User: The target is a bacterial glutaredoxin: MSTQTPEITIYSTAVCPYCVAAKNFLKSKGRTWNEVRIDLDPAEREKMMALTRRTSVPQIFVGEVHVGGYDDMMALHRAGKLEPLFAGQGA
The starting binder is a nanobody: EVQLVESGGGLVQTGDSLRLSCAASGSDEPIDVMAWFRQAPGKQRELVARVTIFGRTKYADFAKVRFTISRDTAKQTVYLQMSSLRPEDTAVYYCAVKRLLDTYWGQGTQVTVSS

Predicted starting complex, target first:
């Protein structure tokens, strides 16, 4: 079990209200993220789709754990399951 | 609810190869980690290999030369290619997957290696 805080990655585009909402939520929790702009990089879009089986943004990863989109992250938060993932207790 | 279906086990001779498969179903969500464990009679279940959603692998020392783990994300299926099998590889092999905080286990498939 790792005690280190995993890095967060967000796949996003320039015009993406739910990407903005996701970033604002993470900022409110004192978290930073690596941003991957799929509108600027077609190879990263293909990678996101292959990894997640999704075509929409945002797609959020905590370390190597796929959280999903904004609604998925907020559902985990309401269930009390997001903080354990931030602490490195997922995969 | 994730359901796991293992296949590919059986009786083989020393030096043979086998390919185990495990398909995950019951969720459209990507699986974060897929893994193989094994348990010989009277022994503790032990990791054989695991692979993350990004394709990073980890192998037990006994497996890293002779076994190869891979996954097919589109089919949500994990494979274990076992080569140069030995009698000490005889065990029940279990598929395991992780989604978020949860771990799911298959029922196991028997691999028996005769001399």
């Amino acid at each position: 079990m790792s005690t280190q805080t995993p890095e967060i990655t967000i796949y996003s585009t320039a015009v993406c209200p739910y990407c903005v909402a996701a970033k604002n939520f993470l900022k409110s929790k004192g978290r930073t993220w690596n941003e991957v702009r799929i509108d600027l990089d077609p190879a990263e879009r293909e990678k996101m789709m292959a990894l997640t089986r999704r075509t929409s943004v945002p797609q959020i990863f905590v370390g190597e754990v796929h959280v999903g989109g904004y609604d998925d992250m907020m559902a985990l938060h309401r269930a009390g399951k997001l903080e354990p993932l931030f602490a490195g207790q997922g995969a | 609810e994730v359901q796991l279906v293992e296949s590919g086990g059986g009786l083989v001779q020393t030096g043979d190869s086998l390919r185990l498969s495990c398909a995950a179903s019951g969720s459209d969500e990507p699986i974060d980690v897929m893994a193989w464990f094994r348990q010989a009679p009277g022994k503790q279940r032990e990791l054989v290999a695991r692979v993350t959603i990004f394709g990073r692998t980890k192998y037990a020392d006994f497996a890293k030369v002779r076994f190869t783990i891979s996954r097919d994300t589109a089919k949500q299926t994990v494979y274990l290619q076992m080569s140069s099998l030995r009698p000490e590889d005889t065990a029940v092999y279990y598929c395991a997957v992780k989604r978020l905080l949860d771990t799911y286990w298959g029922q196991g498939t028997q691999v028996t290696v005769s001399s």
Where do they meet?

Advisor: Numbering runs sequentially along each chain, not by an antibody scheme. The binder's CDR1 loop lies by target Thr52, Arg54, Val65 and His66. CDR2 covers target Leu51, on a helix, and Phe61 and Glu64 nearby. CDR3 reaches the target's helical residues Leu76, Lys81, Pro84 and Leu85, and its C-terminal tail. All structures and binding effects here are predicted, not measured, and could be wrong.

User: Tell me whether the Phe54Leu variant, in CDR2, gains or loses affinity for the target.

Advisor: It is predicted to lose affinity. Binder Phe54 rests against target Leu51, Phe61 and Glu64, whereas leucine reaches only Glu64. The smaller side chain probably leaves hydrophobic surface uncovered in this setting. The starting sequence remains the working design.

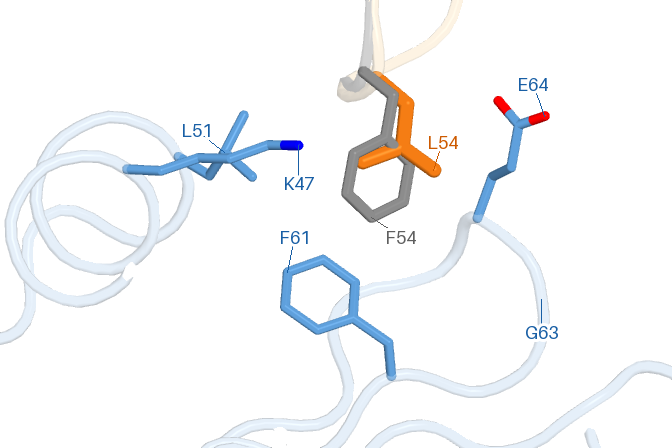
Phe54Leu near target Leu51, Phe61 and Glu64, with the old side chain gray, the new one orange and target residues blue. The close-ups each come from a single predicted structure, whose polar contacts are dashed; only those that persist from model to model count as bonds in the text.

User: Can Thr52Trp + Ile53Leu, in CDR2, be regarded as beneficial for engagement of the target?

Advisor: No, it is computed to be detrimental. Tryptophan gives up the threonine's hydrogen bond to target Glu64, though it finds one to the backbone of target Ala91. Leucine keeps target Leu51 but loses Phe61 and Glu64. Either loss could be responsible.

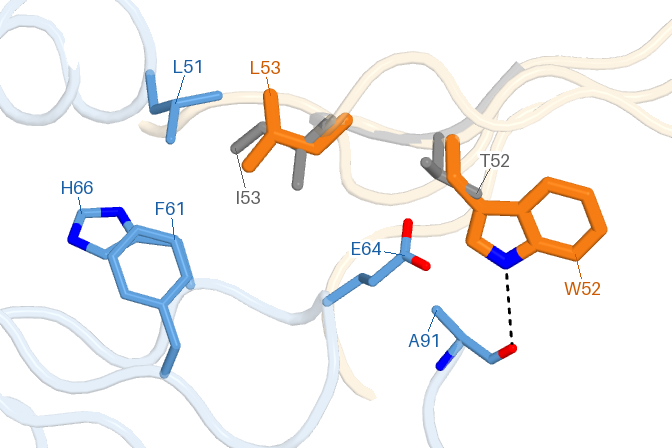
Thr52Trp + Ile53Leu beside target Leu51, Phe61, Glu64 and Ala91.

User: Would Phe54Leu + Arg56Val tighten or loosen the grip on the target?

Advisor: Loosen it greatly, by prediction. Valine still touches target Glu64 but cannot reproduce the arginine's salt bridge. Binder Leu54 misses target Leu51, and binder Ile53 loses target Glu64. Removing the charge pair plausibly adds to the cost of poorer CDR2 packing.

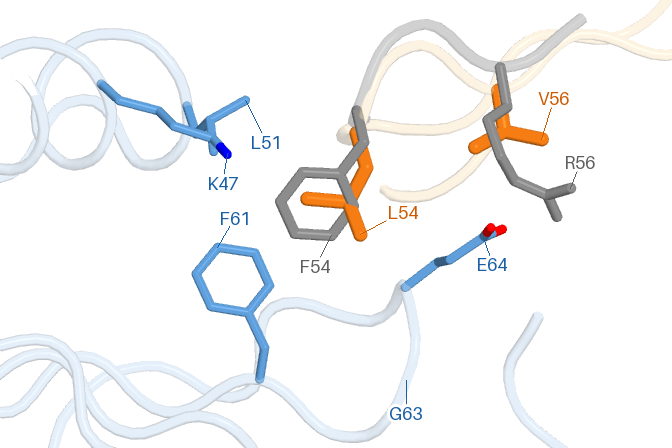
Phe54Leu + Arg56Val with target Leu51, Phe61 and Glu64.

User: Does Ile53Phe + Phe54Tyr gain or lose affinity?

Advisor: It loses a great deal of predicted affinity. The original pair shares target Leu51, Phe61 and Glu64, but the variant cannot be placed reliably, so its contacts are unknown. Crowding by two enlarged neighbors is only a possibility.

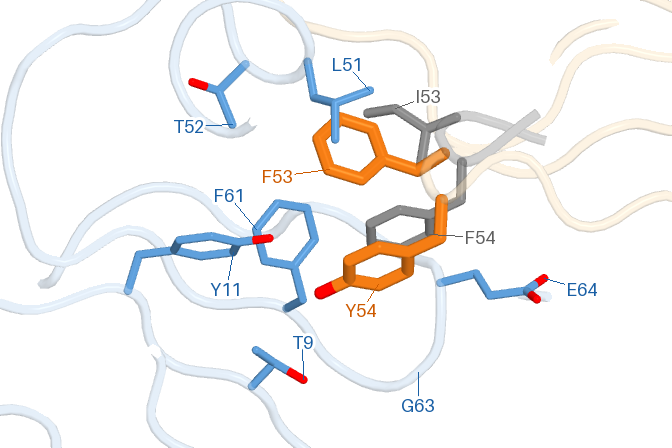
Ile53Phe + Phe54Tyr with target residues including Leu51, Phe61 and Glu64.

User: Is Ile31Phe, in CDR1, beneficial for engagement?

Advisor: Yes, it is predicted to be beneficial, and it enters the working design. Neither side chain makes steady contact with the target. However, the backbone of binder Asp28 gains a hydrogen bond to target Arg53, and binder Pro30 trades target His66 for Arg53. The ring may act indirectly, by changing how CDR1 sits.

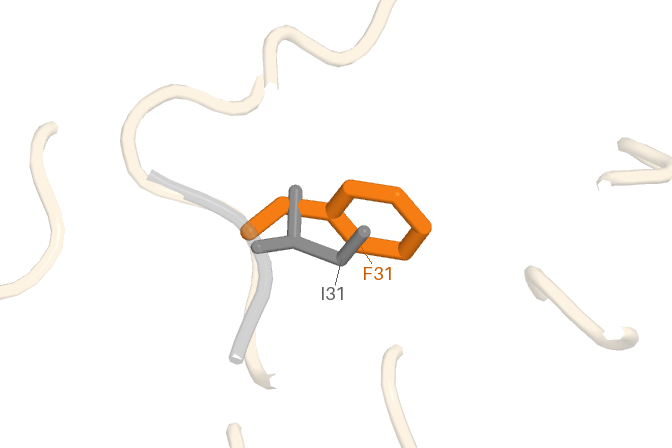
Ile31Phe, with no target residue close enough to be drawn.

User: Would Glu29Asp + Pro30Ser, in the same loop, tighten or loosen the grip?

Advisor: Tighten it, as modelled, and both edits join Ile31Phe in the working design. The shorter aspartate retains the salt bridge to target Arg54. Serine stays against target Thr52 and adds a hydrogen bond to the backbone of target Leu51, which proline cannot donate. Binder framework residue Thr73 takes over packing against target Arg53. The new bond may help, but this round does not separate the two edits.

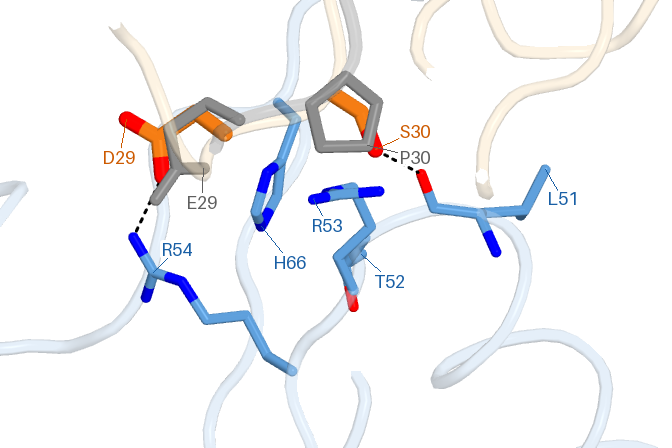
Glu29Asp + Pro30Ser beside target Leu51, Thr52, Arg53 and Arg54.

User: Tell me whether Asp28Ser + Phe54Leu gains or loses affinity.

Advisor: Neither; predicted affinity is about the same, and the working design stays as it is. In CDR1, serine preserves the hydrogen bond to target Arg53, which uses the binder's backbone. Leucine loses target Phe61 but holds Leu51 and Glu64.

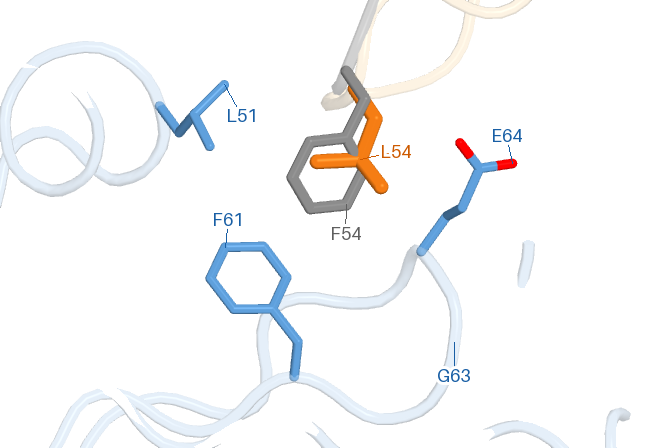
Phe54Leu near target Leu51, Phe61 and Glu64.

User: Can Leu100Ala, in CDR3, be regarded as beneficial?

Advisor: No, it is expected to be detrimental. Leucine reaches target Leu76, while alanine only grazes target Val65, Leu85 and Gly90. Binder Arg99 also loses its hydrogen bond to the backbone of target His66. The longer hydrophobic side chain probably both fills space and steadies its neighbor.

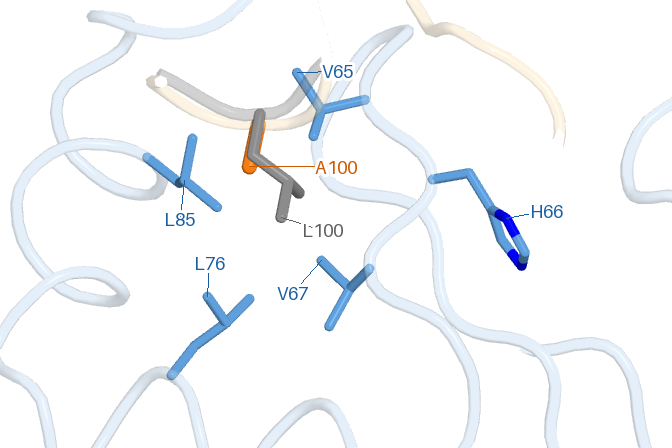
Leu100Ala among target Val65, His66, Leu76 and Leu85.

User: Would Phe54Leu alone tighten or loosen the grip of the present working design?

Advisor: Neither, the prediction suggests, so phenylalanine stays. Leucine gives up target Phe61 but retains Leu51 and Glu64. In the first round it lost Leu51 too, which may explain why the same edit is costly there and tolerated alongside the revised CDR1.

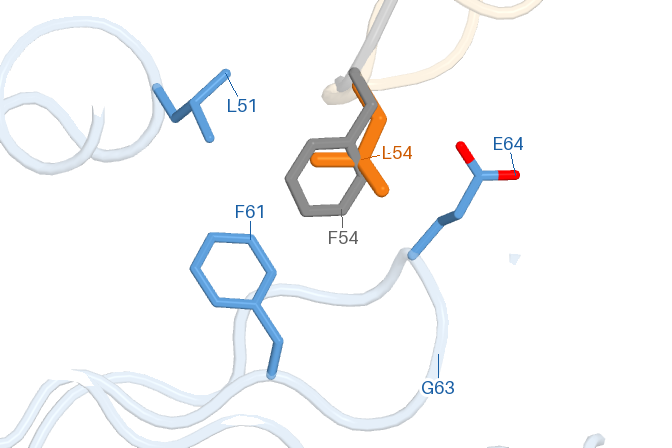
Phe54Leu with target Leu51, Phe61, Gly63 and Glu64.

User: Does Arg56His + Leu101Ile gain or lose affinity?

Advisor: It loses affinity in the prediction. Histidine, usually uncharged, offers target Glu64 a hydrogen bond in place of a salt bridge. In CDR3, binder Leu101 spans target Lys81, Pro84, Leu85 and Gln89, but isoleucine, branching nearer the backbone, meets only Leu85. Both changes could contribute.

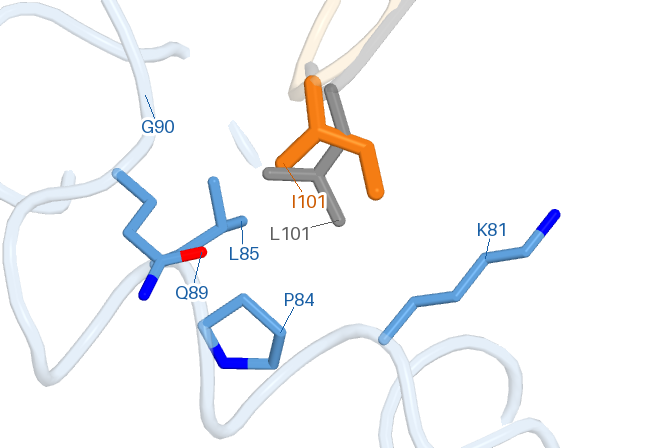
Leu101Ile beside target Lys81, Pro84, Leu85 and Gln89.

User: Is Ser30Glu + Leu100Asn beneficial for engagement?

Advisor: No, it is predicted to be strongly detrimental. No dependable binding arrangement emerges, so there are no new contacts to explain it. The edits remove the serine that bonds to the backbone of target Leu51 and the leucine that meets target Leu76, and either might matter.

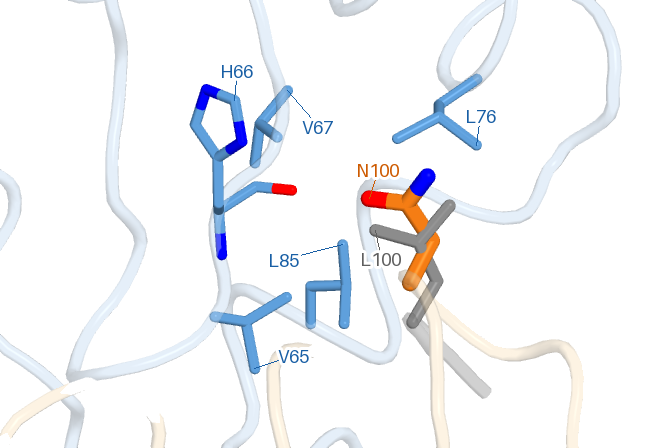
Leu100Asn with target Val65, Val67, Leu76 and Leu85.

User: Would Thr52Asp + Leu101Asn tighten or loosen the grip?

Advisor: Loosen it sharply, as computed. Aspartate replaces a hydrogen bond to target Glu64 with a nearby like charge. Polar asparagine merely brushes target Lys81, Pro84 and Leu85, where leucine sits snugly. Binder Arg50 gains a salt bridge to target Glu64, and binder Lys98 bonds to the target's tail, but these apparently cannot compensate.

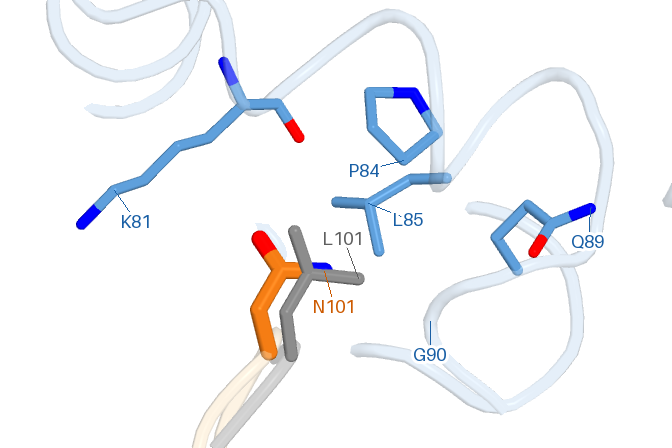
Leu101Asn near target Lys81, Pro84, Leu85 and Gly90.

User: Tell me whether Asp28Tyr gains or loses affinity.

Advisor: It is expected to lose affinity. Tyrosine finds no stable contact, and target Arg53 loses its hydrogen bonds to the binder backbone at positions 28, 73 and 74. Binder Ser30 also switches its bond from target Leu51 to His66. A side chain can apparently matter by shaping the loop, even where the backbone makes the contact.

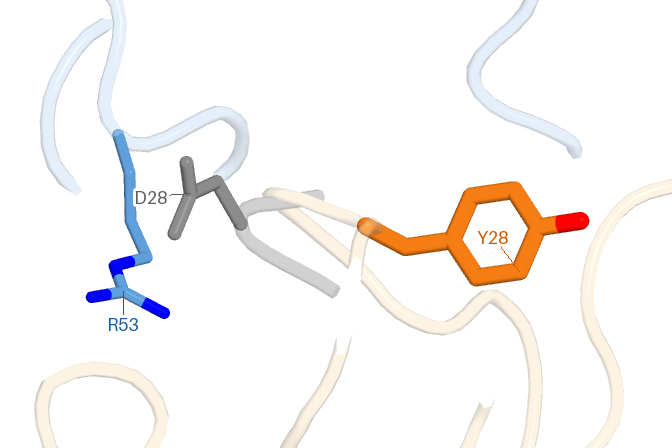
Asp28Tyr with target Arg53.

User: Can Ile53Val + Phe54Val be regarded as beneficial?

Advisor: No, it is modelled as highly detrimental. Both valines touch target Leu51, but neither reaches target Phe61, and binder position 53 also loses target Glu64. Being hydrophobic seems insufficient when both side chains are this short.

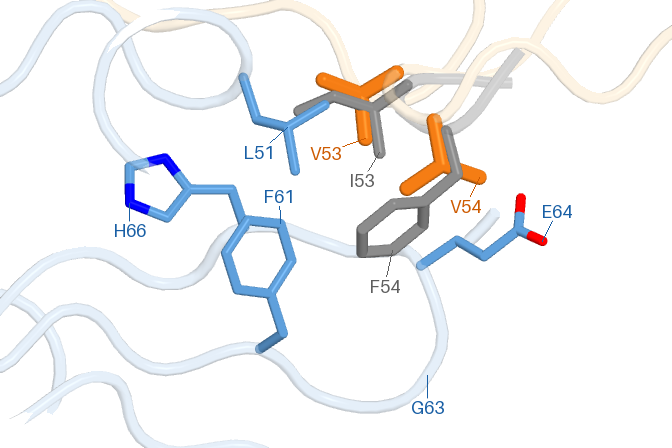
Ile53Val + Phe54Val beside target Leu51, Phe61 and Glu64.

User: Would Lys98Asn + Leu101Ala, in CDR3, tighten or loosen the grip?

Advisor: The predicted grip is much looser. Lysine's contact with target Gly90 disappears, as does leucine's packing against target Lys81, Pro84, Leu85 and Gln89. Neither replacement settles on the target, and binder Val33 loses target Ala91. The shorter pair probably releases much of the target's C-terminal end.

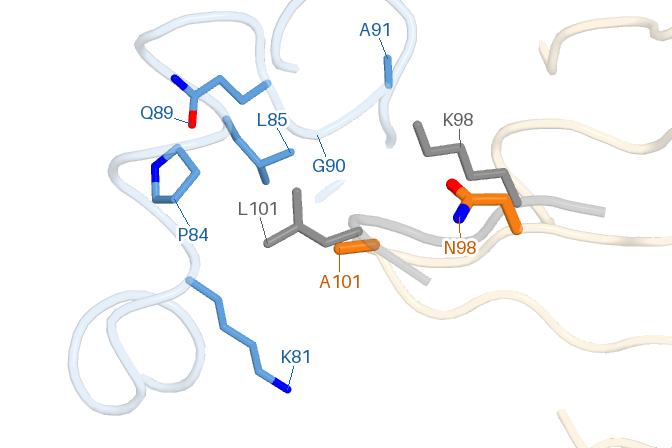
Lys98Asn + Leu101Ala with target Lys81, Pro84, Leu85, Gln89 and Gly90.

User: Does Asp32Thr + Arg99Lys gain or lose affinity?

Advisor: It loses computed affinity. Binder Asp32 in CDR1 and Arg99 in CDR3 both hydrogen-bond to the backbone of target His66, on a strand. Threonine lies against target Glu64 and Val65 without that bond, and lysine makes no lasting contact. Losing these bonds is a likely cause, though each edit's share is unknown.

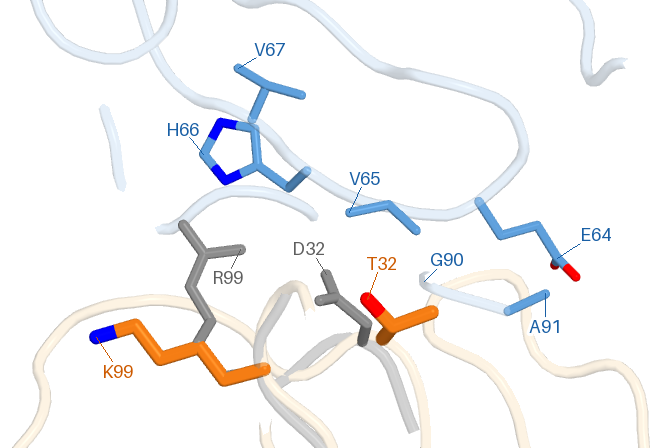
Asp32Thr + Arg99Lys near target Glu64, Val65 and His66.

User: Is Asp28Leu beneficial for engagement?

Advisor: No, it is predicted to be very detrimental. Leucine has no steady partner, binder positions 28 and 73 let go of target Arg53, and binder Ser30 loses its bond to target Leu51. Taken with the serine and tyrosine rounds, this suggests that a small polar residue here supports the shape of CDR1.

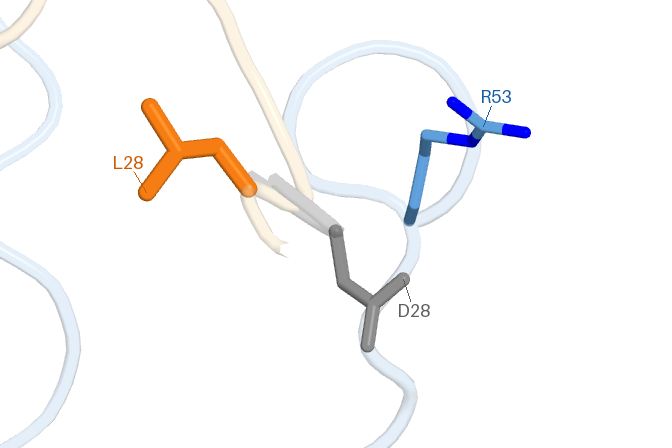
Asp28Leu with target Arg53.

User: Would Ile53Leu + Leu101Ile tighten or loosen the grip?

Advisor: Loosen it considerably, by prediction. Binder position 53 keeps only target Leu51, and position 101 only target Leu85. Binder Ala74 also loses its backbone bond to target Arg53. Both edits preserve size and hydrophobic character, so the placement of the branch probably matters at one or both sites.

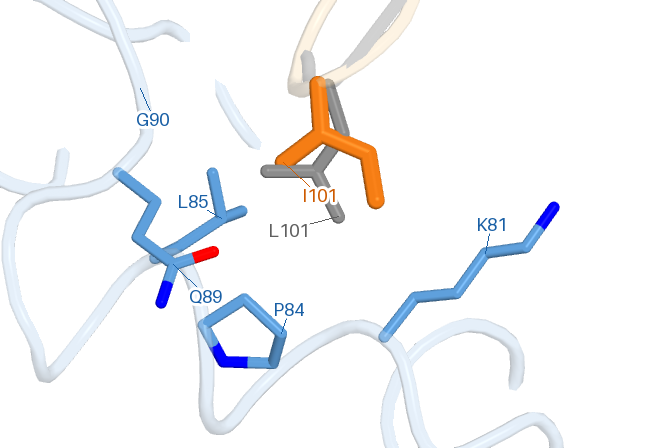
Leu101Ile among target Lys81, Pro84, Leu85 and Gln89.

User: Tell me whether Arg99Tyr + Leu101Phe gains or loses affinity.

Advisor: It is predicted to lose heavily. Phenylalanine keeps the same target partners as leucine. Tyrosine removes a like charge near target Arg54, but only skims target His66 and lacks the arginine's bond to its backbone. That bond is a plausible explanation, although a poorer fit of the phenylalanine cannot be excluded.

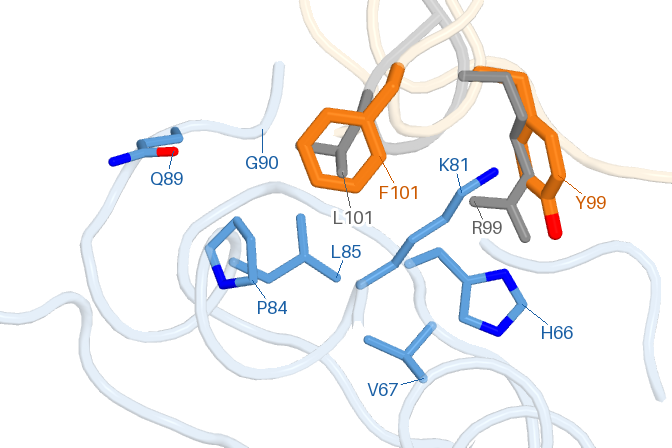
Arg99Tyr + Leu101Phe beside target His66, Lys81, Pro84, Leu85 and Gln89.

User: Which design comes out best overall?

Advisor: The working design carrying Glu29Asp + Pro30Ser + Ile31Phe, which is predicted to bind far better than the start, with a confidently modelled interface.
Its sequence is: EVQLVESGGGLVQTGDSLRLSCAASGSDDSFDVMAWFRQAPGKQRELVARVTIFGRTKYADFAKVRFTISRDTAKQTVYLQMSSLRPEDTAVYYCAVKRLLDTYWGQGTQVTVSS

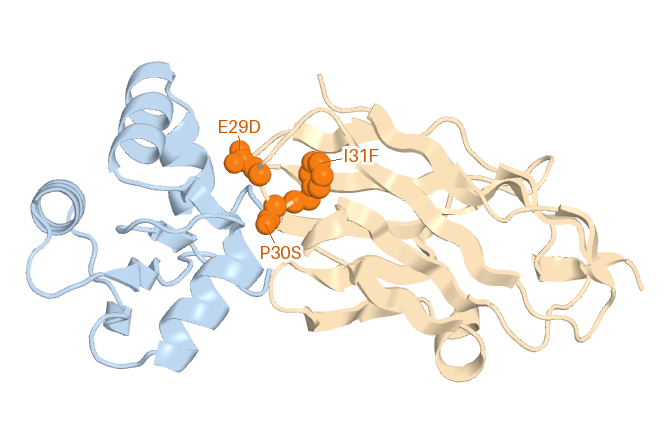
The whole final complex, with the target pale blue, the binder pale orange and side chains that differ from the start as orange spheres.

User: What does this target want from a binder?

Advisor: In CDR1, the predictions favor a small polar residue at 28, Asp29 paired with target Arg54, and Ser30 bonding to the backbone of target Leu51. Binder Phe31 seems to help indirectly, while the binder backbone at 28, 73 and 74 holds target Arg53.

In CDR2, they favor Ile53 and Phe54 over target Leu51 and Phe61, with leucine tolerated at 54 only in the revised CDR1 setting. Target Glu64 appears best served by a hydrogen bond from binder Thr52 and a positive charge from binder Arg56.

In CDR3, they favor Leu100 against target Leu76, and Leu101 across target Lys81, Pro84, Leu85 and Gln89. Binder Arg99 joins binder Asp32 in bonding to the backbone of target His66.

They disfavor bulky hydrophobic residues at binder position 28 and alanine at 100. Less certainly, because the evidence comes from paired edits, they argue against placing an acid beside target Glu64, giving up the bonds to target His66, or reshaping binder Ile53 and Leu101, even into their isomers.